The target is a response regulator from Catalimonadaceae.

Target sequence: MQSQKITVFVVDDDDTFAATIAAFLTRKGYDVREFYTVEDCMAQLKKETPSLIITDYNFSTDDSNTTNGFQFYSSIKDEYSDIPFIVFSGQDDGGLVLKMVREGIRHYIIKDKNMFSELEASLSEVFEH

Starting nanobody, numbered sequentially along the chain: DVQLVESGGGLVQPGGSLRLSCAASGRSLSEYTMGWFRQAPGKEREFVVAISVGGRTHDAVSLEGRFTISRDNAKNTVYLQINSLRPEDTAVYYCASSLLFSNSLRHYQSAVDYWGQGTLVTVSS

Computed backbone of the complex, before any changes:
């Protein structure tokens, strides 16, 4: 038996967008777990280790936003340092992007018409090197 | 550290073509996403085109494919071919590098690690 699937965690409170990303990855042969909160994703990390985490940057809250994709990365990077991250965002915040790159994030994708081609390029770098 | 030096700028007529070069020293460009930005007088610096480590290119849609980036890792050099030049293309052109591994450089000029000093392109009106 030579078949194996690479497991990818997708974290986004927008379930339509998460499903869109998961469908794209499933078509590429990945085994995808969808999470709609950071807390649920962190609970699953205790049970299994994915080969890649894809997270949205912005998570909606009913008050002030206290958790985002960079805070998520920062909270787990010391314990799960071998898991690569891809961050999706609807916003172009270059100061924030530079901070993320300096902390070790290499993949930051704007949600626009090019996002799937950029995701495909990021997947190639993560898994083909 | 990386030093980026642009060359090839100058005065051209509308409809003409120009090729800019960006030579790097200090480190290999092969590990960097490379791009070109430009700044017209009185305007903010804007993205022109980028090329990823893997060779994928991405350009600003408003430039209608008139700007083509290429890289020659053996010469540690990046090129910008500009075709069908218009007076609106008059600007200082800057070479840029980033460790951000995607073509997203078009959105994140503050994520640029190293900038060249620029080369002026003037298109007569």

Every structure and every effect on binding described here is a computed prediction, not a measurement.

The first mutant, G54K in the binder's CDR2, is expected to enhance affinity. Glycine makes no steady contact, whereas lysine lies against target E125 and hydrogen-bonds to the backbone of E125 and E128. A positive side chain plausibly suits this acidic end of the target. Binder S52 and R56 also gain hydrogen bonds and F101 reaches target S122, although binder R106 loses its salt bridge to target E118. This mutant becomes the reference.

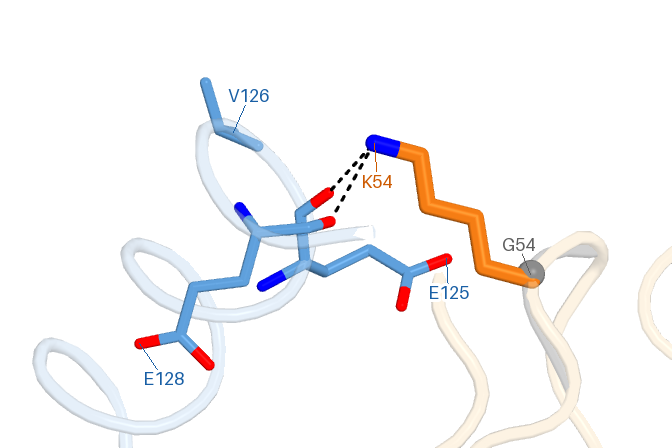
G54K near target E125, V126 and E128, binders superimposed, with the old side chain in gray, the new in orange and the target in blue. These views use one predicted model apiece and draw its polar contacts as dashes; only those that persist from model to model count as bonds in the text.

Combining S52R in CDR2 with A111M in CDR3 gives a large predicted loss. In the reference, S52 hydrogen-bonds to target E125 and A111 grazes target V97 and L98. Both replacements are bulkier and may not fit, but the mutant cannot be placed reliably enough to tell.

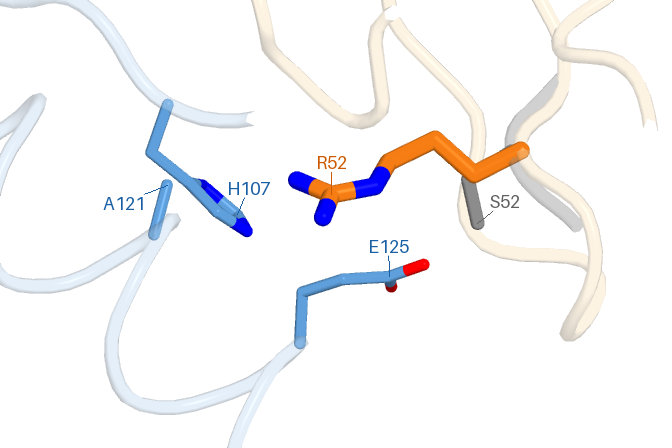
S52R with target H107, A121 and E125, binders superimposed.

The triple mutant R56F, F101Q, S104Y ranks far worse. R56 forms salt bridges with target E125 and E128, which phenylalanine cannot do. In CDR3, F101 rests against target H107, A121, S122 and E125, while S104 hydrogen-bonds to the backbone of target Y108. With three contacts disturbed and the binding geometry uncertain, no one substitution can be blamed.

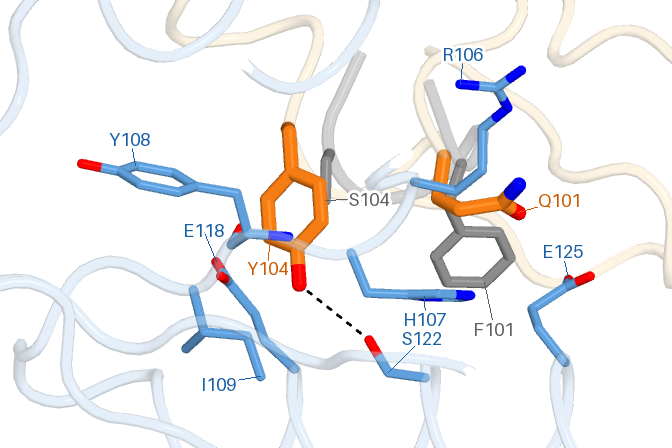
F101Q and S104Y with target R106, H107, Y108, E118 and E125.

L99K with H107S, both in CDR3, is expected to reduce affinity sharply. L99 leans on target R106, where lysine could bring like charges together. Binder H107 hydrogen-bonds to target E118, which serine may be too short to reach. Both explanations are inferences, since the model finds no dependable fit.

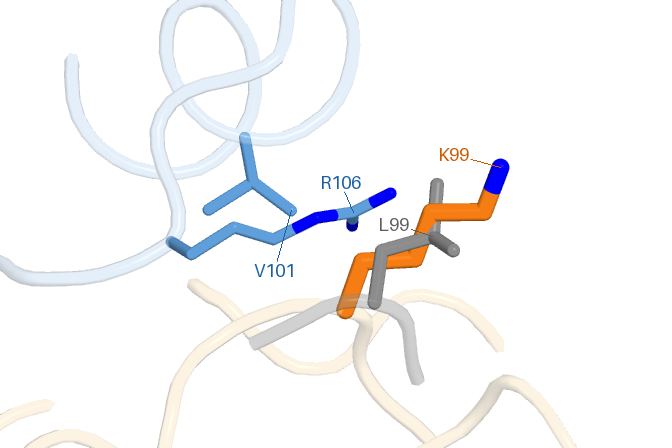
L99K beside target V101 and R106.

Pairing L99D with F101L also produces a large predicted loss. Aspartate might seem a natural partner for target R106, but it gives up leucine's nonpolar surface, and at 101 the aromatic ring disappears. The complex is too uncertain to show which matters more.

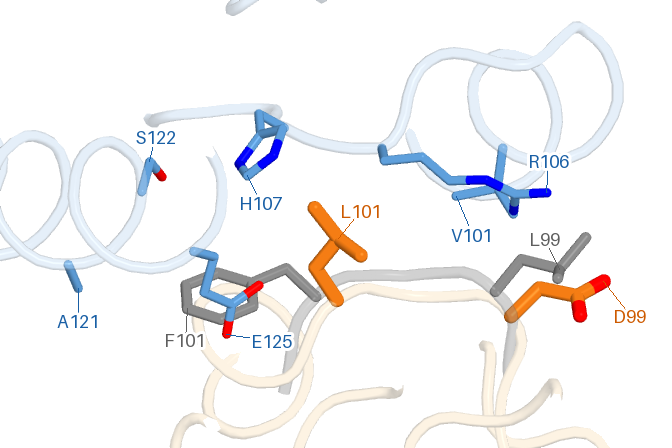
L99D and F101L with target V101, R106, H107, A121, S122 and E125.

The CDR3 mutant S104G, A111P ranks worse, with no well-defined placement. Glycine removes the hydroxyl available to the backbone of target Y108, and proline constrains the loop near target V97 and L98. Either could alter the shape CDR3 presents.

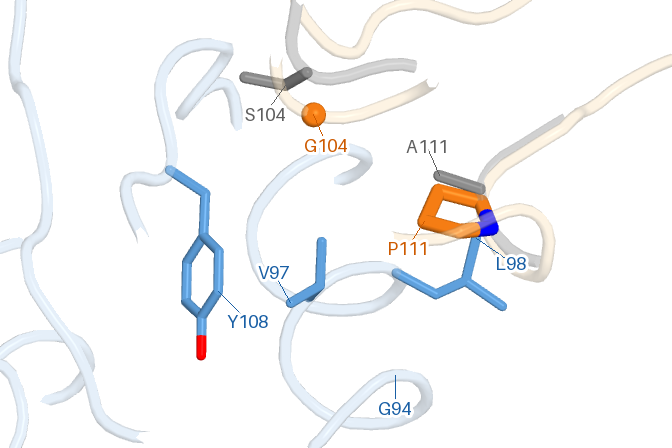
S104G and A111P with target G94, V97, L98 and Y108.

Together, K54G, R56A and F101W are expected to reduce affinity. The first two strip CDR2 of the positive side chains that engage target E125 and E128, and the third enlarges the ring beside target H107. No reliable complex emerges, and the accompanying changes prevent a verdict on tryptophan itself.

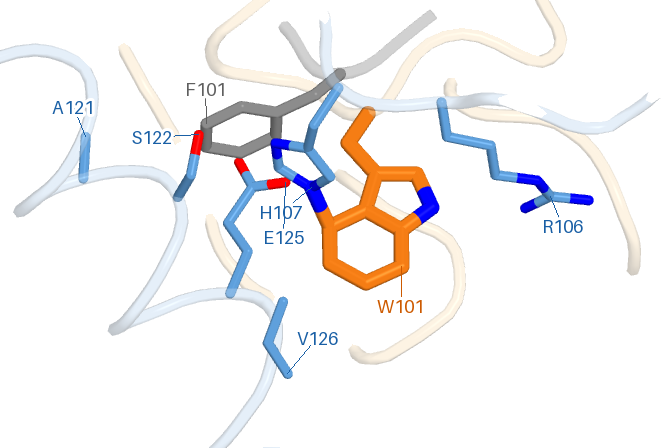
F101W among target R106, H107, A121, S122, E125 and V126.

F101Y with Y108F comes out as a predicted loss. One binder ring gains a hydroxyl, while the other, which sits against target D92, V97, Y108 and I110, loses one. The mutant's position is unresolved, and the reference's contacts do not explain why such modest changes cost anything.

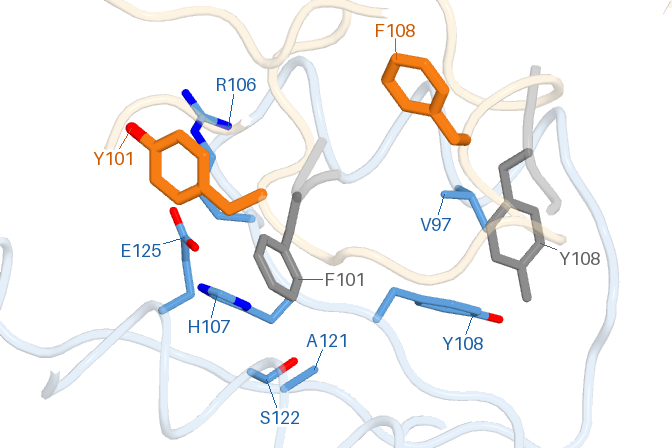
F101Y and Y108F with target V97, R106, H107, Y108, A121, S122 and E125.

L100G and Y108E in CDR3 rank far worse as a pair, without a trustworthy binding geometry. Glycine removes the side chain that covers target V101. Glutamate replaces a ring on a largely nonpolar patch and could place negative charge near target D92.

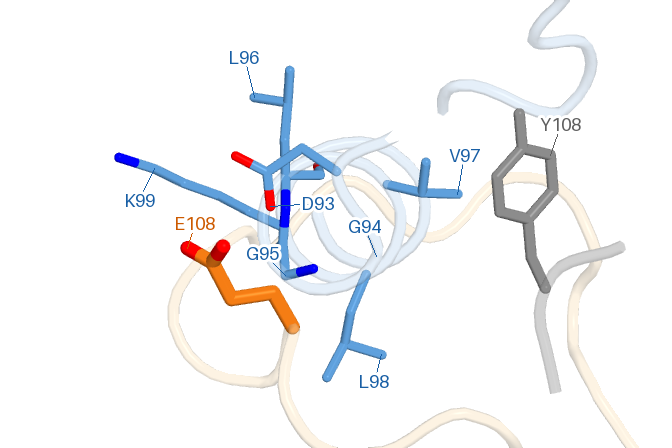
Y108E with target residues D93 through K99, binders superimposed.

On its own, Y108Q is expected to reduce affinity greatly. Glutamine can hydrogen-bond but lacks tyrosine's broad, flat face against target V97, Y108 and I110. Although the mutant's contacts cannot be assigned, the result suggests that tyrosine is important in this reference.

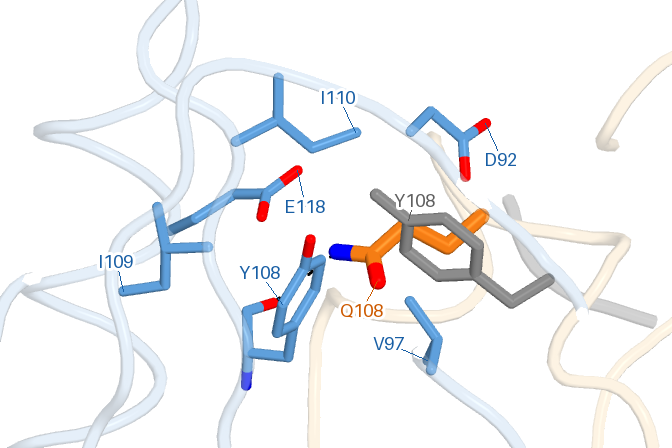
Y108Q with target D92, V97, Y108, I109, I110 and E118.

A large predicted loss follows from R56S with L100R. Serine cannot reproduce the salt bridges to target E125 and E128, and arginine puts a charge where leucine meets target V101. Both look unfavorable, though the model cannot settle how this mutant sits.

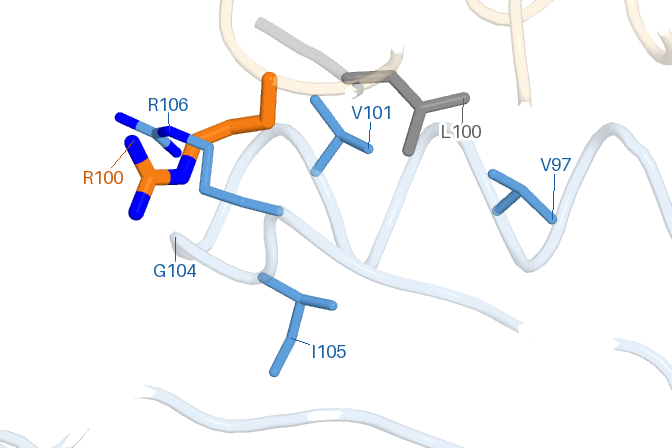
L100R with target V97, V101, G104, I105 and R106, binders superimposed.

The CDR3 pair N103L and D113Q ranks better. Leucine keeps asparagine's contact with target A121, offering a more nonpolar partner for its methyl group. D113 has no steady contact, while glutamine brushes target L98 and V101 and removes a negative charge near them. Binder H107 gains a hydrogen bond to target N114, and binder Y108 loses contact with target V97. Either substitution could account for the improvement, and both pass into the new reference.

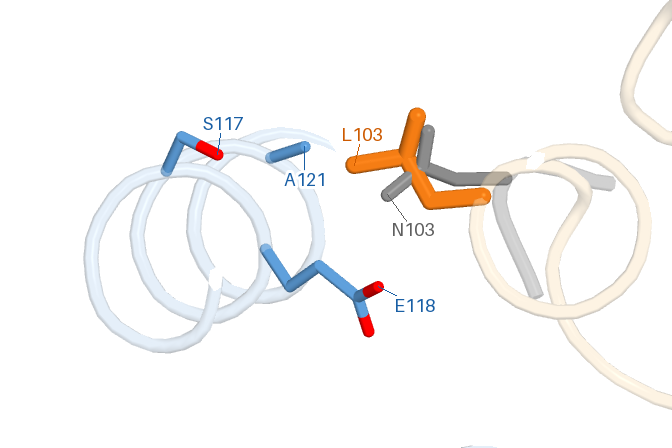
N103L beside target S117, E118 and A121.

L100Y with S110K is expected to reduce affinity sharply. L100 contacts target V101, R106 and H107, whereas tyrosine meets V97, V101 and Y108 and hydrogen-bonds to that Y108's backbone. S110 only skims target D92, G94 and L98, while lysine lies against D92 and G94 and forms a salt bridge with D92. These attractive-looking contacts do not explain the loss, a reminder that new bonds need not mean a better interface.

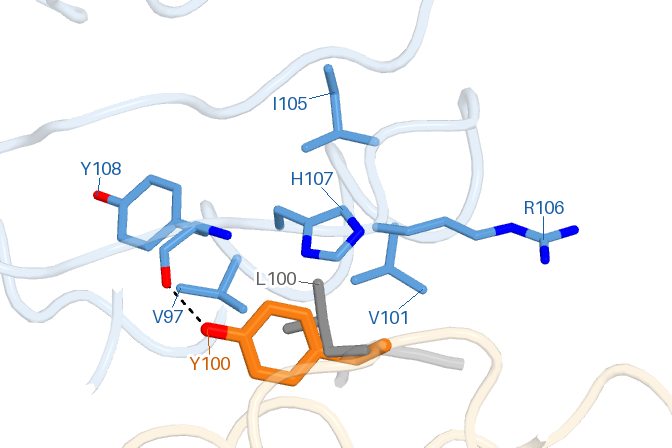
L100Y with target V97, V101, I105, R106, H107 and Y108.

L100R alone ranks far worse and has no convincing placement. Leucine's neighbors are the nonpolar target V101, along with R106 and H107, so arginine probably pays for burying a charge close to another positive one.

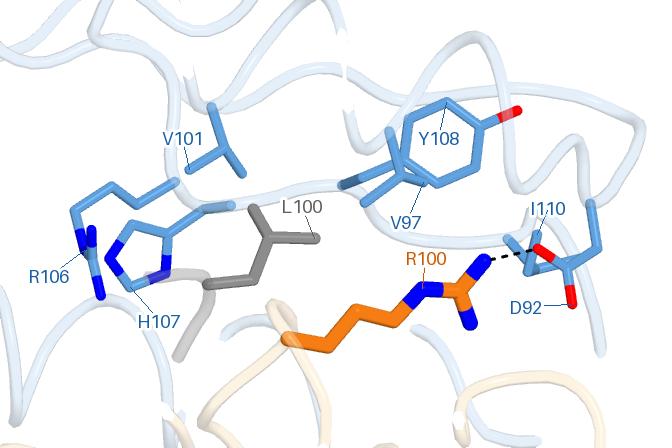
L100R with target D92, V97, V101, R106, H107, Y108 and I110.

For L100V with S110A, the prediction is a large loss. Valine stays nonpolar but may not reach as far toward target V101 and H107, and alanine drops a hydroxyl near target D92. With no clear model of the complex, their effects cannot be separated.

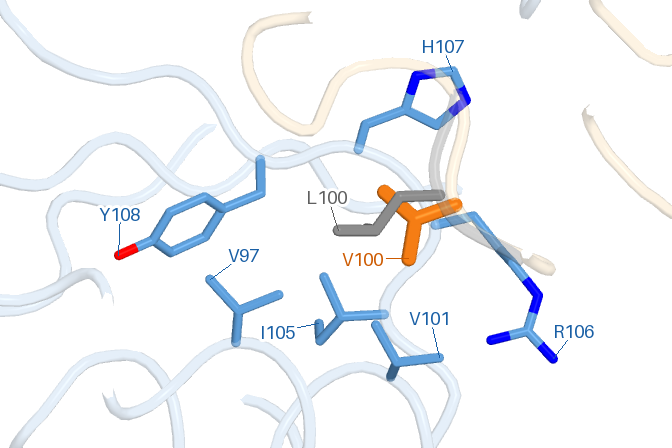
L100V with target V97, V101, I105, R106, H107 and Y108.

F101D is expected to reduce affinity greatly. The backbone hydrogen bond to target R106 survives, and aspartate settles against that arginine, but the ring's contacts with target H107, A121, S122 and E125 vanish. Binder H107 also loses its bond to target N114. The backbone pairing is apparently not enough without a side chain to fill this site.

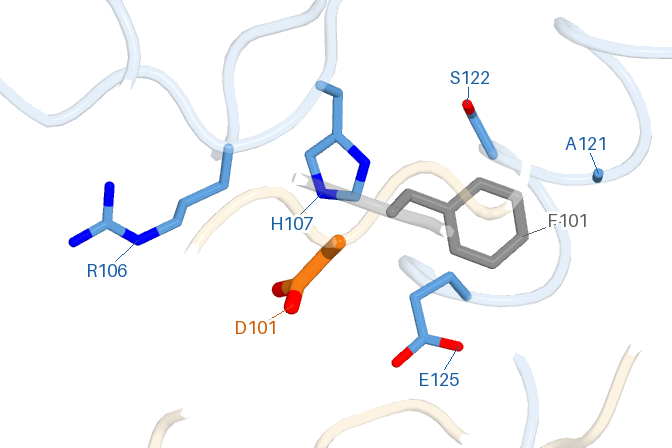
F101D with target R106, H107, A121, S122 and E125.

The combination of V53P in CDR2 with L105P and H107R in CDR3 is a predicted gain. Position 53 only grazes target E125 before and after, and 105 makes no steady contact either way, so the prolines may act through loop shape. At 107, histidine's hydrogen bonds to target N114 and E118 give way to arginine's salt bridge with E118 and contact with I110.

Elsewhere, binder L103 and S104 gain backbone hydrogen bonds to target E118, and binder E31 forms a salt bridge with target R106. Binder L100 loses touch with target R106, as does binder Y108 with target I110. The credit cannot be divided, and all three substitutions are kept.

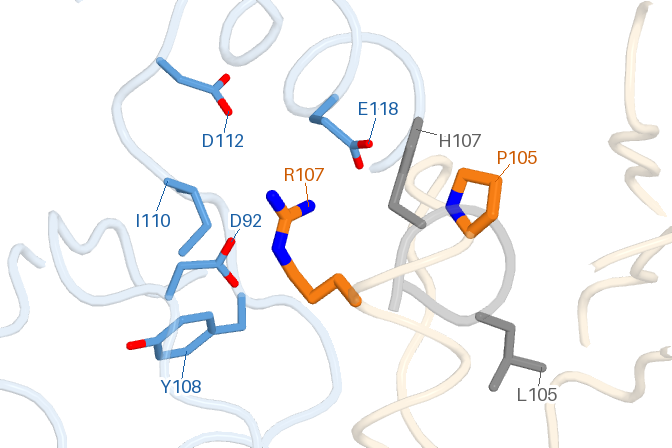
H107R and L105P with target D92, Y108, I110, D112 and E118, binders superimposed.

That mutant is the best design overall. It carries V53P, G54K, N103L, L105P, H107R and D113Q, ranks far better than the starting nanobody and has a confidently predicted interface.

Final sequence: DVQLVESGGGLVQPGGSLRLSCAASGRSLSEYTMGWFRQAPGKEREFVVAISPKGRTHDAVSLEGRFTISRDNAKNTVYLQINSLRPEDTAVYYCASSLLFSLSPRRYQSAVQYWGQGTLVTVSS

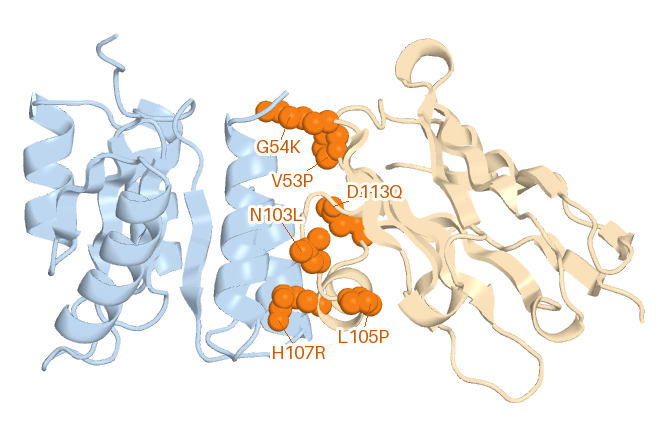
The final complex, with the target in pale blue, the binder in pale orange and side chains that differ from the start as orange spheres.

The predictions favor a binder that combines a nonpolar center with complementary charges around it. At the center, binder F101 supplies an aromatic ring against target H107, A121, S122 and E125 while its backbone pairs with target R106. Binder L100 covers target V101 and H107, and L103 meets target A121. Around them, the target's acidic residues suit long, positive side chains: K54 and R56 at E125 and E128, R107 at E118, and binder R106 at D92. Binder S52 adds a hydrogen bond to target E125, and E31 pairs with target R106.

The predictions argue against arginine at binder position 100 and aspartate at 101, and no mutant that replaces L100, F101 or R56 ranks better. Tyrosine at binder 108 is also worth keeping, since glutamine there is a large predicted loss, though its contacts fade in the final model. The favored substitutions fall at positions with little or no contact, or preserve an existing partner, and leave L100 and F101 in place.